Q: What surface of the target does the binder cover? The target is glutathione peroxidase from Crassostrea gigas, and the binder is a nanobody.

Target sequence: MTADVYTNISRPVATASKAVRFTYQYHQLNAYVGEDSHLRVMGFPCNQFGHQEPADNATELFNGLKYVRPGSDFVPTFDIMGIGDVNGEKESFVYTYLKERCRLPDEAKFNPHESFWKTFKIRDVVWNFEKFLVDSNGVPVLRFLSTVEPMDILKISKLLLNDPSCNSCLETELKILESKYPKK

Starting nanobody: EVQLVESGGGLVQPGGSLTLSCAASGSTFGIIDMAWYRQAPGKKRELVAGISRGGNTDYMDSVKGRFTISRDNAKNSVYLQMNSLRAEDTAVYYCTAIKAYAGYEILRNYWGQGTLVTVSS

Here is the predicted structure of the unmutated complex.
Amino acid sequence: MTADVYTNISRPVATASKAVRFTYQYHQLNAYVGEDSHLRVMGFPCNQFGHQEPADNATELFNGLKYVRPGSDFVPTFDIMGIGDVNGEKESFVYTYLKERCRLPDEAKFNPHESFWKTFKIRDVVWNFEKFLVDSNGVPVLRFLSTVEPMDILKISKLLLNDPSCNSCLETELKILESKYPKK
Amino acid sequence: EVQLVESGGGLVQPGGSLTLSCAASGSTFGIIDMAWYRQAPGKKRELVAGISRGGNTDYMDSVKGRFTISRDNAKNSVYLQMNSLRAEDTAVYYCTAIKAYAGYEILRNYWGQGTLVTVSS
């Protein structure tokens, strides 16, 4: 029995400050999977957000993590998938599945600085480090925008492992988590 | 927690019409998006139509012009008017709602139990 987090992760680039805004979460993803072997993270490196170079290979990815961002000899201890798209014509079928079952409503897209008004579908991923929490039956239960940190999701993930049928328990934990993230 | 109850399914002849209704009850504050999905036997569950709290609608291509989604925010209800029904519209129809926490940073999806629509002569 597992609780899986699917997250699109940024490639480590030196230039665009918005593309690297959440790279501190790499350390939290390591800490998250270190809490319990039944907690898994599937990281999908993606070039679609910010000003990122289009081509990369596994060596460049891991060297970037180690030497550039987060740097300081960082080594991911969670699963990293092949580089690919999460939106559009060539999107991974994994992300097609997740997005169809865990939609992003119109109201969630009004961050004017990221300027997503122009080009994406209503259900699309809108930035790096969005997270889909998937239960042991392969069902995406929750979707978290980039600002919600992996370690803040931890208690909800443990609830899904230990008491997966308790919807009122989940509601209670979501209300607690809500108090940590004041409304915009 | 939120409960979603669908109604209005049934047997109808090709070319006929049905109206599906879905009411949300419980802790409905924070519901922002409602939608209808359907699943035919042996097929993947697919989005039929969605509607935002502000009334923006989205439809799958095969139902455009035949189906109309609407909602009543005061009643936390969503409706699907299905006209010119075809055999391929036969499916279990599911109501869904998205509840938002912390503004829109956290999104939980709720699903109803489904209502069967059968289109046959």

A: It covers a strand, a neighbouring helix and a loop. The binder's CDR3 pairs backbone to backbone with target Arg143 and Leu145 and lies against the helix carrying Glu171, Leu174 and Glu178. CDR1 and CDR2 meet the target loop around Arg103 and Pro105. All structures and changes in binding here are computed predictions rather than measurements. Numbering is sequential along each chain, not by an antibody scheme.

Q: The first trial is Ile106→Asp/Leu107→Phe/Asn109→Trp. How does it fare?

A: It ranks far worse, so the starting nanobody remains the working design. The original residues touch target Phe144, Leu177, Pro105 and Cys102, among others, but the variant cannot be placed reliably. Burying a charge or crowding the interface could be responsible.

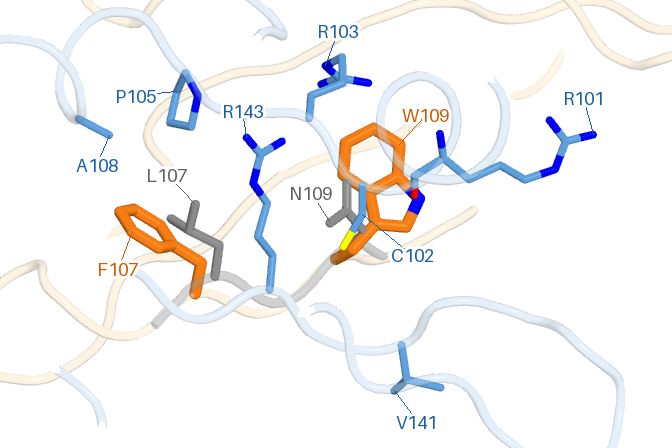
Leu107→Phe/Asn109→Trp laid onto the earlier pose near target Cys102, Pro105 and Arg143, with old side chains gray, new ones orange and target residues blue. Here and below, any dashes link polar atoms that lie close in one sampled model; the text goes by what most predictions agree on, which may be fewer bonds.

Q: What about Glu105→Leu?

A: That ranks better and becomes the working design. Leucine keeps the backbone pairing and packing with target Leu145, and trades a hydrogen bond to Thr147 for contact with Tyr181. This patch probably suits a nonpolar side chain.

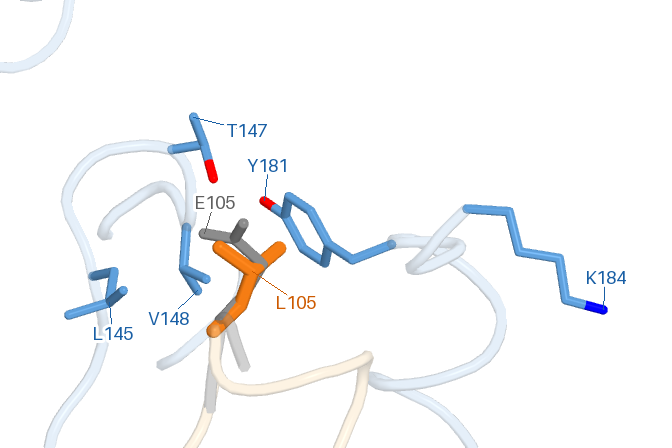
Glu105→Leu beside target Leu145, Thr147 and Tyr181.

Q: And Asn109→Tyr?

A: The ranking is about the same, so asparagine stays. Tyrosine packs against target Cys102, Leu142 and Arg143 and hydrogen-bonds to the backbone of Arg103 instead of Arg101. Losses elsewhere, including binder Asp58's salt bridge to target Arg123, may offset that packing.

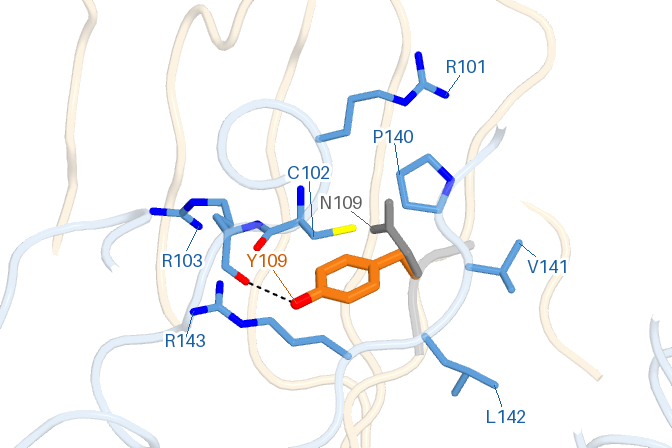
Asn109→Tyr with target Cys102, Arg103, Leu142 and Arg143.

Q: How does Asn109→Ile compare?

A: It also ranks about level and is not kept. Isoleucine exchanges the hydrogen bond to target Arg101 for packing on Val141, while the backbone pairing with Val141 persists.

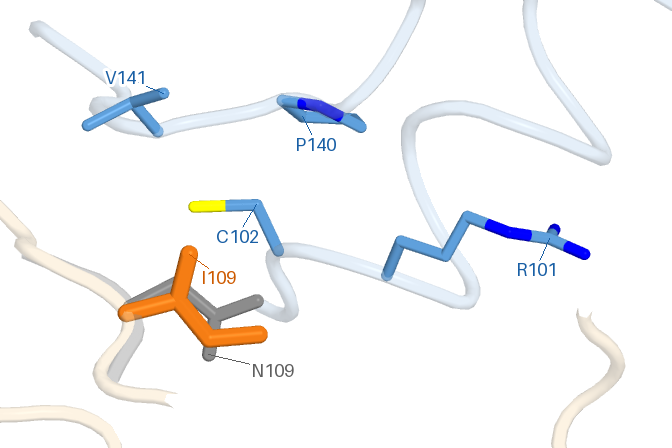
Asn109→Ile near target Arg101 and Val141.

Q: What happens with Asp33→Asn/Ala102→Gly/Leu107→Ile?

A: This trial ranks worse and is set aside. Neutral Asn33 loses aspartate's salt bridges to target Arg103 and Arg123. Glycine gives up packing on target Glu178 and Tyr181, and isoleucine on Leu104 and Arg143. The lost charge is a plausible cause, though it is not tested alone.

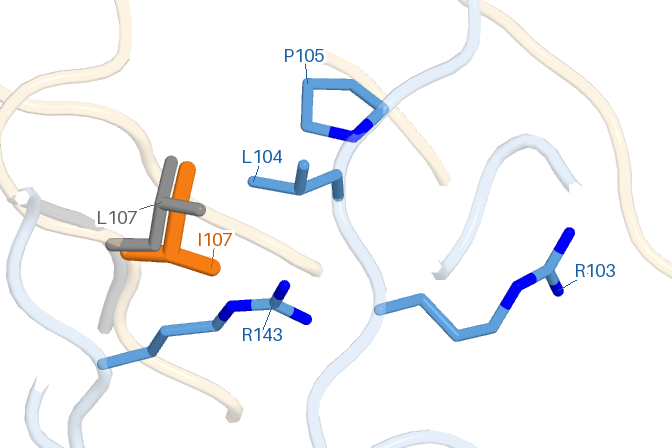
Leu107→Ile beside target Leu104, Pro105 and Arg143.

Q: And Ala102→Gly/Leu107→Ile/Asn109→Leu?

A: It ranks better, and all three replacements join the working design. Gly102 adds a backbone hydrogen bond with target Lys184, Ile107 rests on target Cys102 and Leu104, and Leu109 on target Arg101 and Val141. The previous trial shares the first two replacements, so the contrast points to keeping Asp33, adding Leu109, or both.

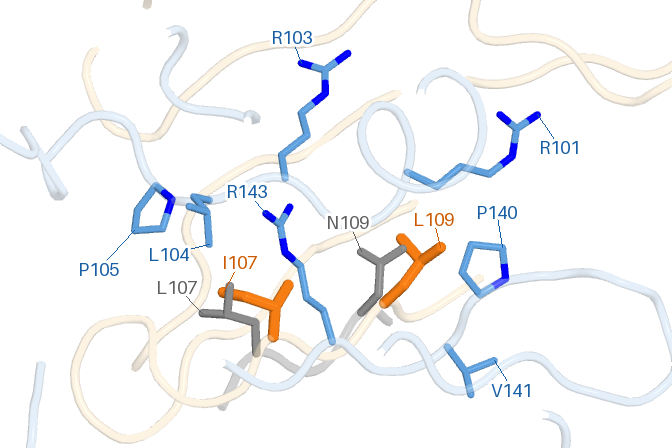
Leu107→Ile/Asn109→Leu with target Arg101, Leu104 and Val141.

Q: What does Ile32→Thr do in CDR1?

A: The design ranks better, and threonine is carried forward. Both side chains touch target Pro105, and binder Asp58 loses its salt bridge to target Arg123, so the contacts do not explain the gain.

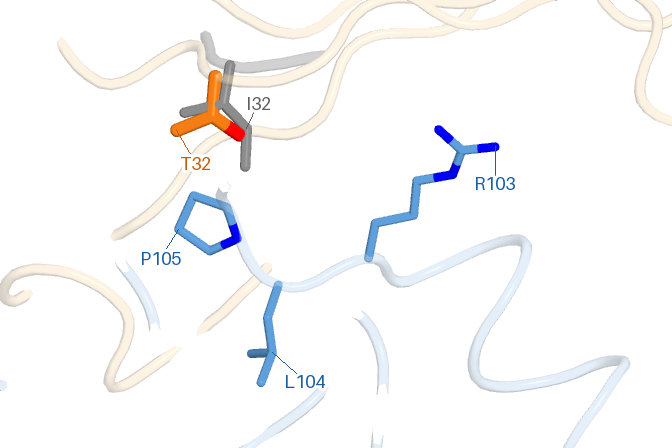
Ile32→Thr next to target Pro105.

Q: What is the outcome of Tyr101→Arg?

A: It ranks far worse, and tyrosine stays. The ring lies along the target helix, touching Glu171, Leu174, Lys175 and Glu178. Arginine forms salt bridges with both glutamates but covers less of the helix, and binder Gly102 and Tyr104 lose hold of target Lys184. Charge pairing apparently cannot replace the ring's support of CDR3.

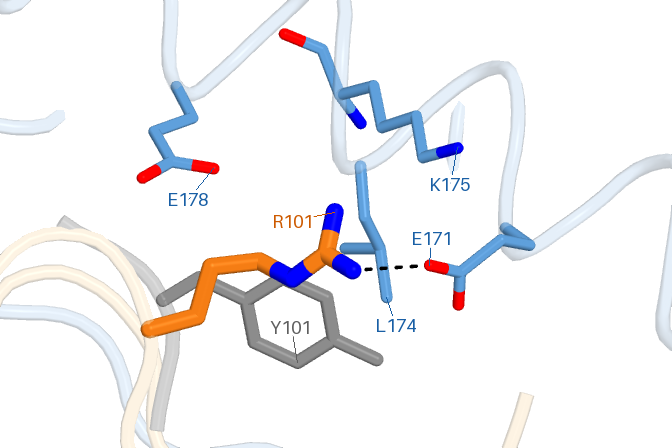
Tyr101→Arg against target Glu171, Leu174, Lys175 and Glu178.

Q: How about Ile98→Thr?

A: The rank hardly moves, so isoleucine is retained. It packs against target Cys102 and Arg103, whereas the smaller threonine only grazes Arg101 and Arg103. That packing seems to contribute little.

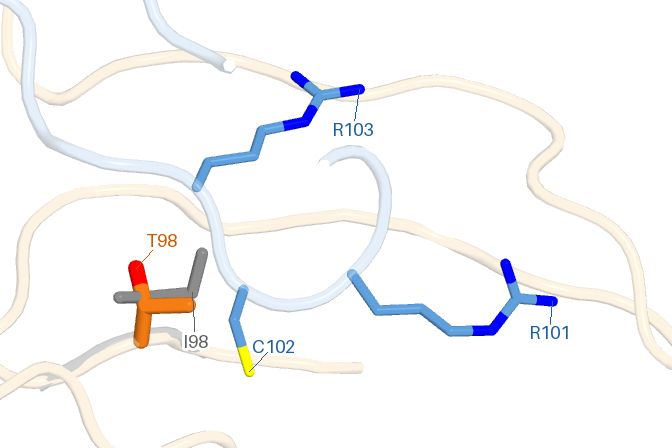
Ile98→Thr near target Arg101, Cys102 and Arg103.

Q: Where does Asp58→Ala/Leu105→Ile/Leu109→Ala land?

A: It ranks worse and is dropped. Ala58 touches target Phe116 and Trp117 but loses the salt bridge to Arg103, and Ala109 no longer reaches target Arg101. Ile105 keeps broadly similar packing, so the shortened side chains are likelier causes, though neither is isolated.

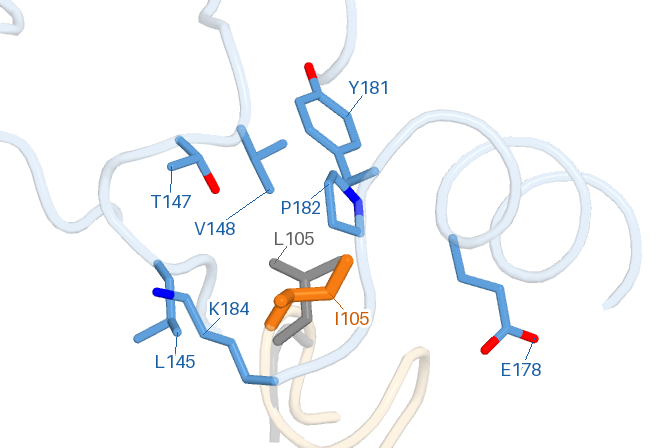
Leu105→Ile among target Leu145, Val148, Tyr181 and Lys184.

Q: And Asp58→Ala/Ile106→Val/Ile107→Leu?

A: This combination ranks far worse, leaving the working design unchanged. Position 58 again loses its bridge to target Arg103. Valine holds target Phe144 but falls short of Leu177 and Glu178, while Leu107 returns to its starting contacts. Lost charge pairing and lost reach to the helix may both matter.

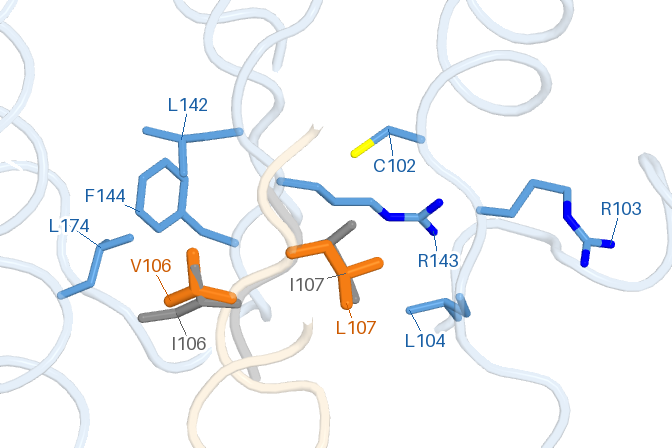
Ile106→Val/Ile107→Leu with target Leu104, Arg143 and Phe144.

Q: What comes of Gly50→Ser in CDR2?

A: There is no real change in rank, and glycine stays. Where glycine has no lasting contact, serine hydrogen-bonds to target Arg103, but binder Asp58 loses its salt bridge to that arginine. One partner seems simply to replace another.

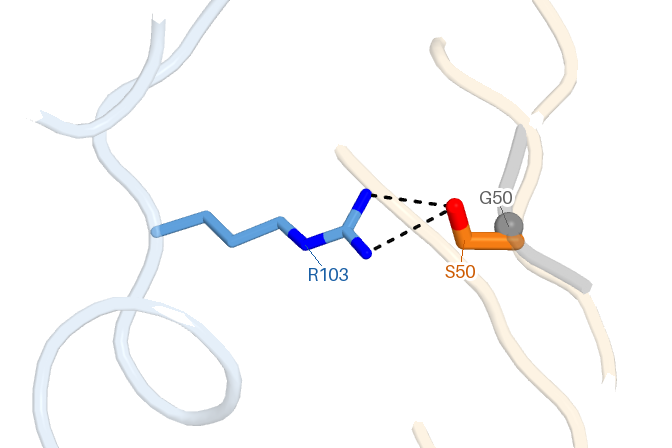
Gly50→Ser beside target Arg103.

Q: How does Leu105→Ile/Ile106→Phe/Arg108→Leu do?

A: It ranks far worse and is not adopted. Phenylalanine touches more of the target, adding Val148, Leu174 and Tyr181, and Ile105 still meets target Tyr181. Leu108 keeps the packing on target Leu142 and Leu170 but loses the salt bridge to Glu171. That loss, or strain from the larger ring, may outweigh the added contact.

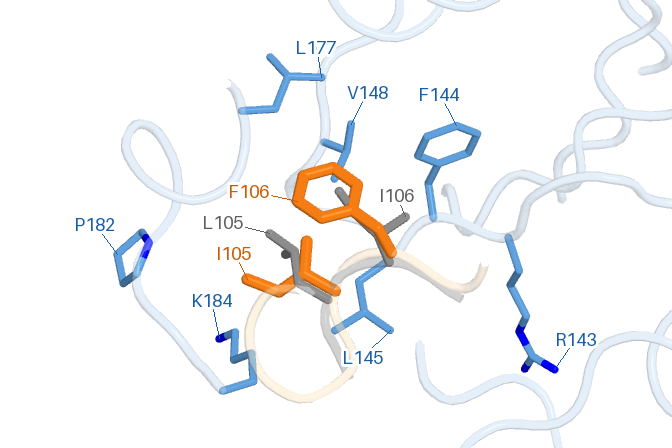
Leu105→Ile/Ile106→Phe near target Phe144, Val148 and Leu177.

Q: What about Ile106→Arg?

A: The variant ranks far worse, so isoleucine remains. It sits against target Phe144, Leu177 and Glu178, while the arginine variant has no dependable docked position. A long, charged side chain probably fits poorly in this largely nonpolar site.

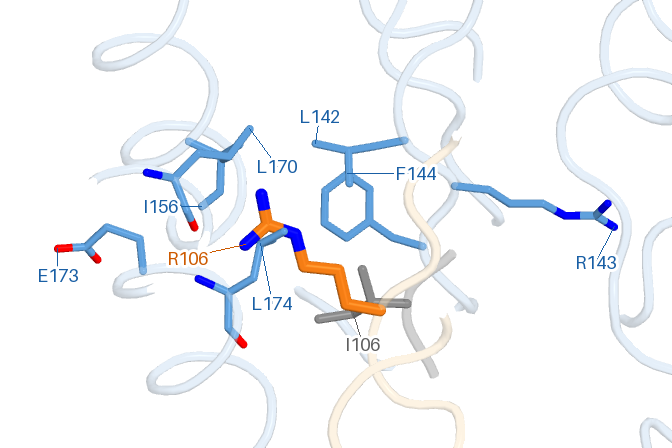
Ile106→Arg laid onto the earlier pose, near target Leu142, Phe144 and Leu174.

Q: And Tyr110→Phe?

A: The two rank about equally, and tyrosine is kept. In the working design it only brushes target Glu171, and phenylalanine makes no consistent contact, so the hydroxyl appears dispensable.

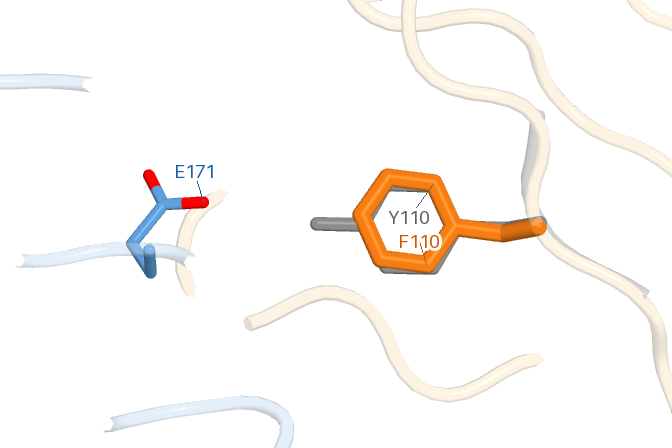
Tyr110→Phe near target Glu171.

Q: What does Lys99→Tyr/Tyr104→Asp/Tyr110→Asn give?

A: A design that ranks far worse and is discarded. Position 99 loses its salt bridge to target Glu171. Asp104 keeps contact with target Pro105 but loses the ring's packing on Ala108, Leu145 and Lys184. Position 110 has little contact to lose, so the other two are likelier explanations.

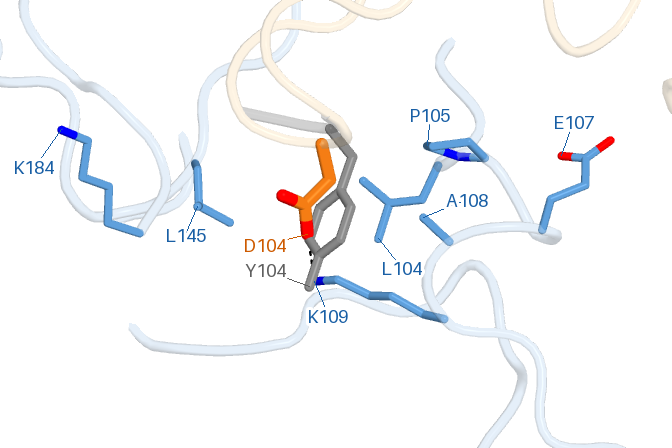
Tyr104→Asp among target Pro105, Ala108, Leu145 and Lys184.

Q: How does Ile98→Thr/Leu105→Ser/Ile107→Met turn out?

A: It ranks far worse, and none of it is kept. Ser105 preserves the backbone bond to target Leu145 but loses the packing on Val148, Tyr181 and Lys184. Met107 shifts from target Cys102 toward Pro105 and Arg143. Since Ile98→Thr alone changes little, the serine is a likely cause, although methionine may contribute.

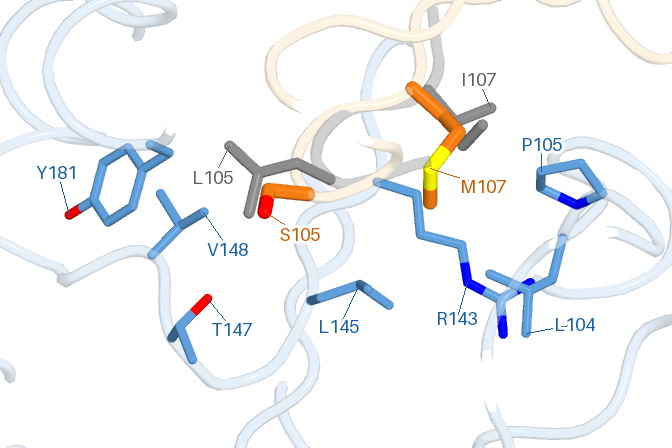
Leu105→Ser/Ile107→Met with target Pro105, Arg143, Val148 and Tyr181.

Q: Which design is best overall?

A: The one carrying Ile32→Thr/Ala102→Gly/Glu105→Leu/Leu107→Ile/Asn109→Leu. It ranks far better than the start, and its interface is predicted with confidence.

Final nanobody: EVQLVESGGGLVQPGGSLTLSCAASGSTFGITDMAWYRQAPGKKRELVAGISRGGNTDYMDSVKGRFTISRDNAKNSVYLQMNSLRAEDTAVYYCTAIKAYGGYLIIRLYWGQGTLVTVSS

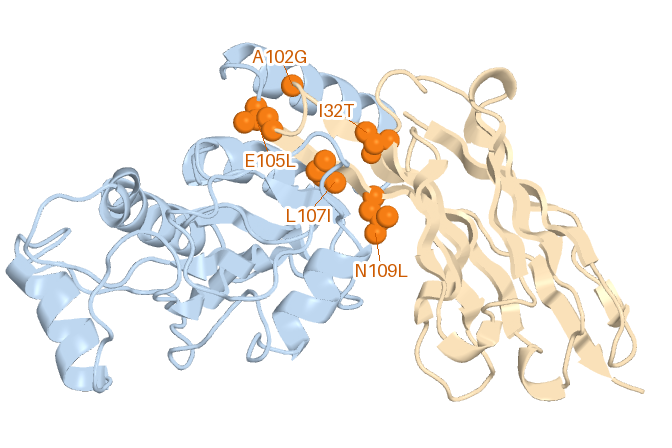
The whole final complex, with the target pale blue, the binder pale orange and side chains that differ from the start as orange spheres.

Q: So what does this target want from a binder?

A: The predictions favor a CDR3 whose backbone at 105, 107 and 109 pairs with target Leu145, Arg143 and Val141. Along it they favor medium-sized nonpolar side chains, especially leucine at 105 and isoleucine at 106, while 109 is more tolerant. Tyrosine suits binder position 101 against the helix, and probably 104 against the loop. Threonine is preferred to isoleucine at 32, for unclear reasons.

Around that core, the favored designs pair binder Asp33 and Asp58 with target Arg103, and binder Lys99 and Arg108 with target Glu171, although these residues are replaced only in combinations. The predictions argue against removing those charges, placing a charge at 106, swapping the ring at 101 for arginine, and probably shrinking 105 to a small polar residue.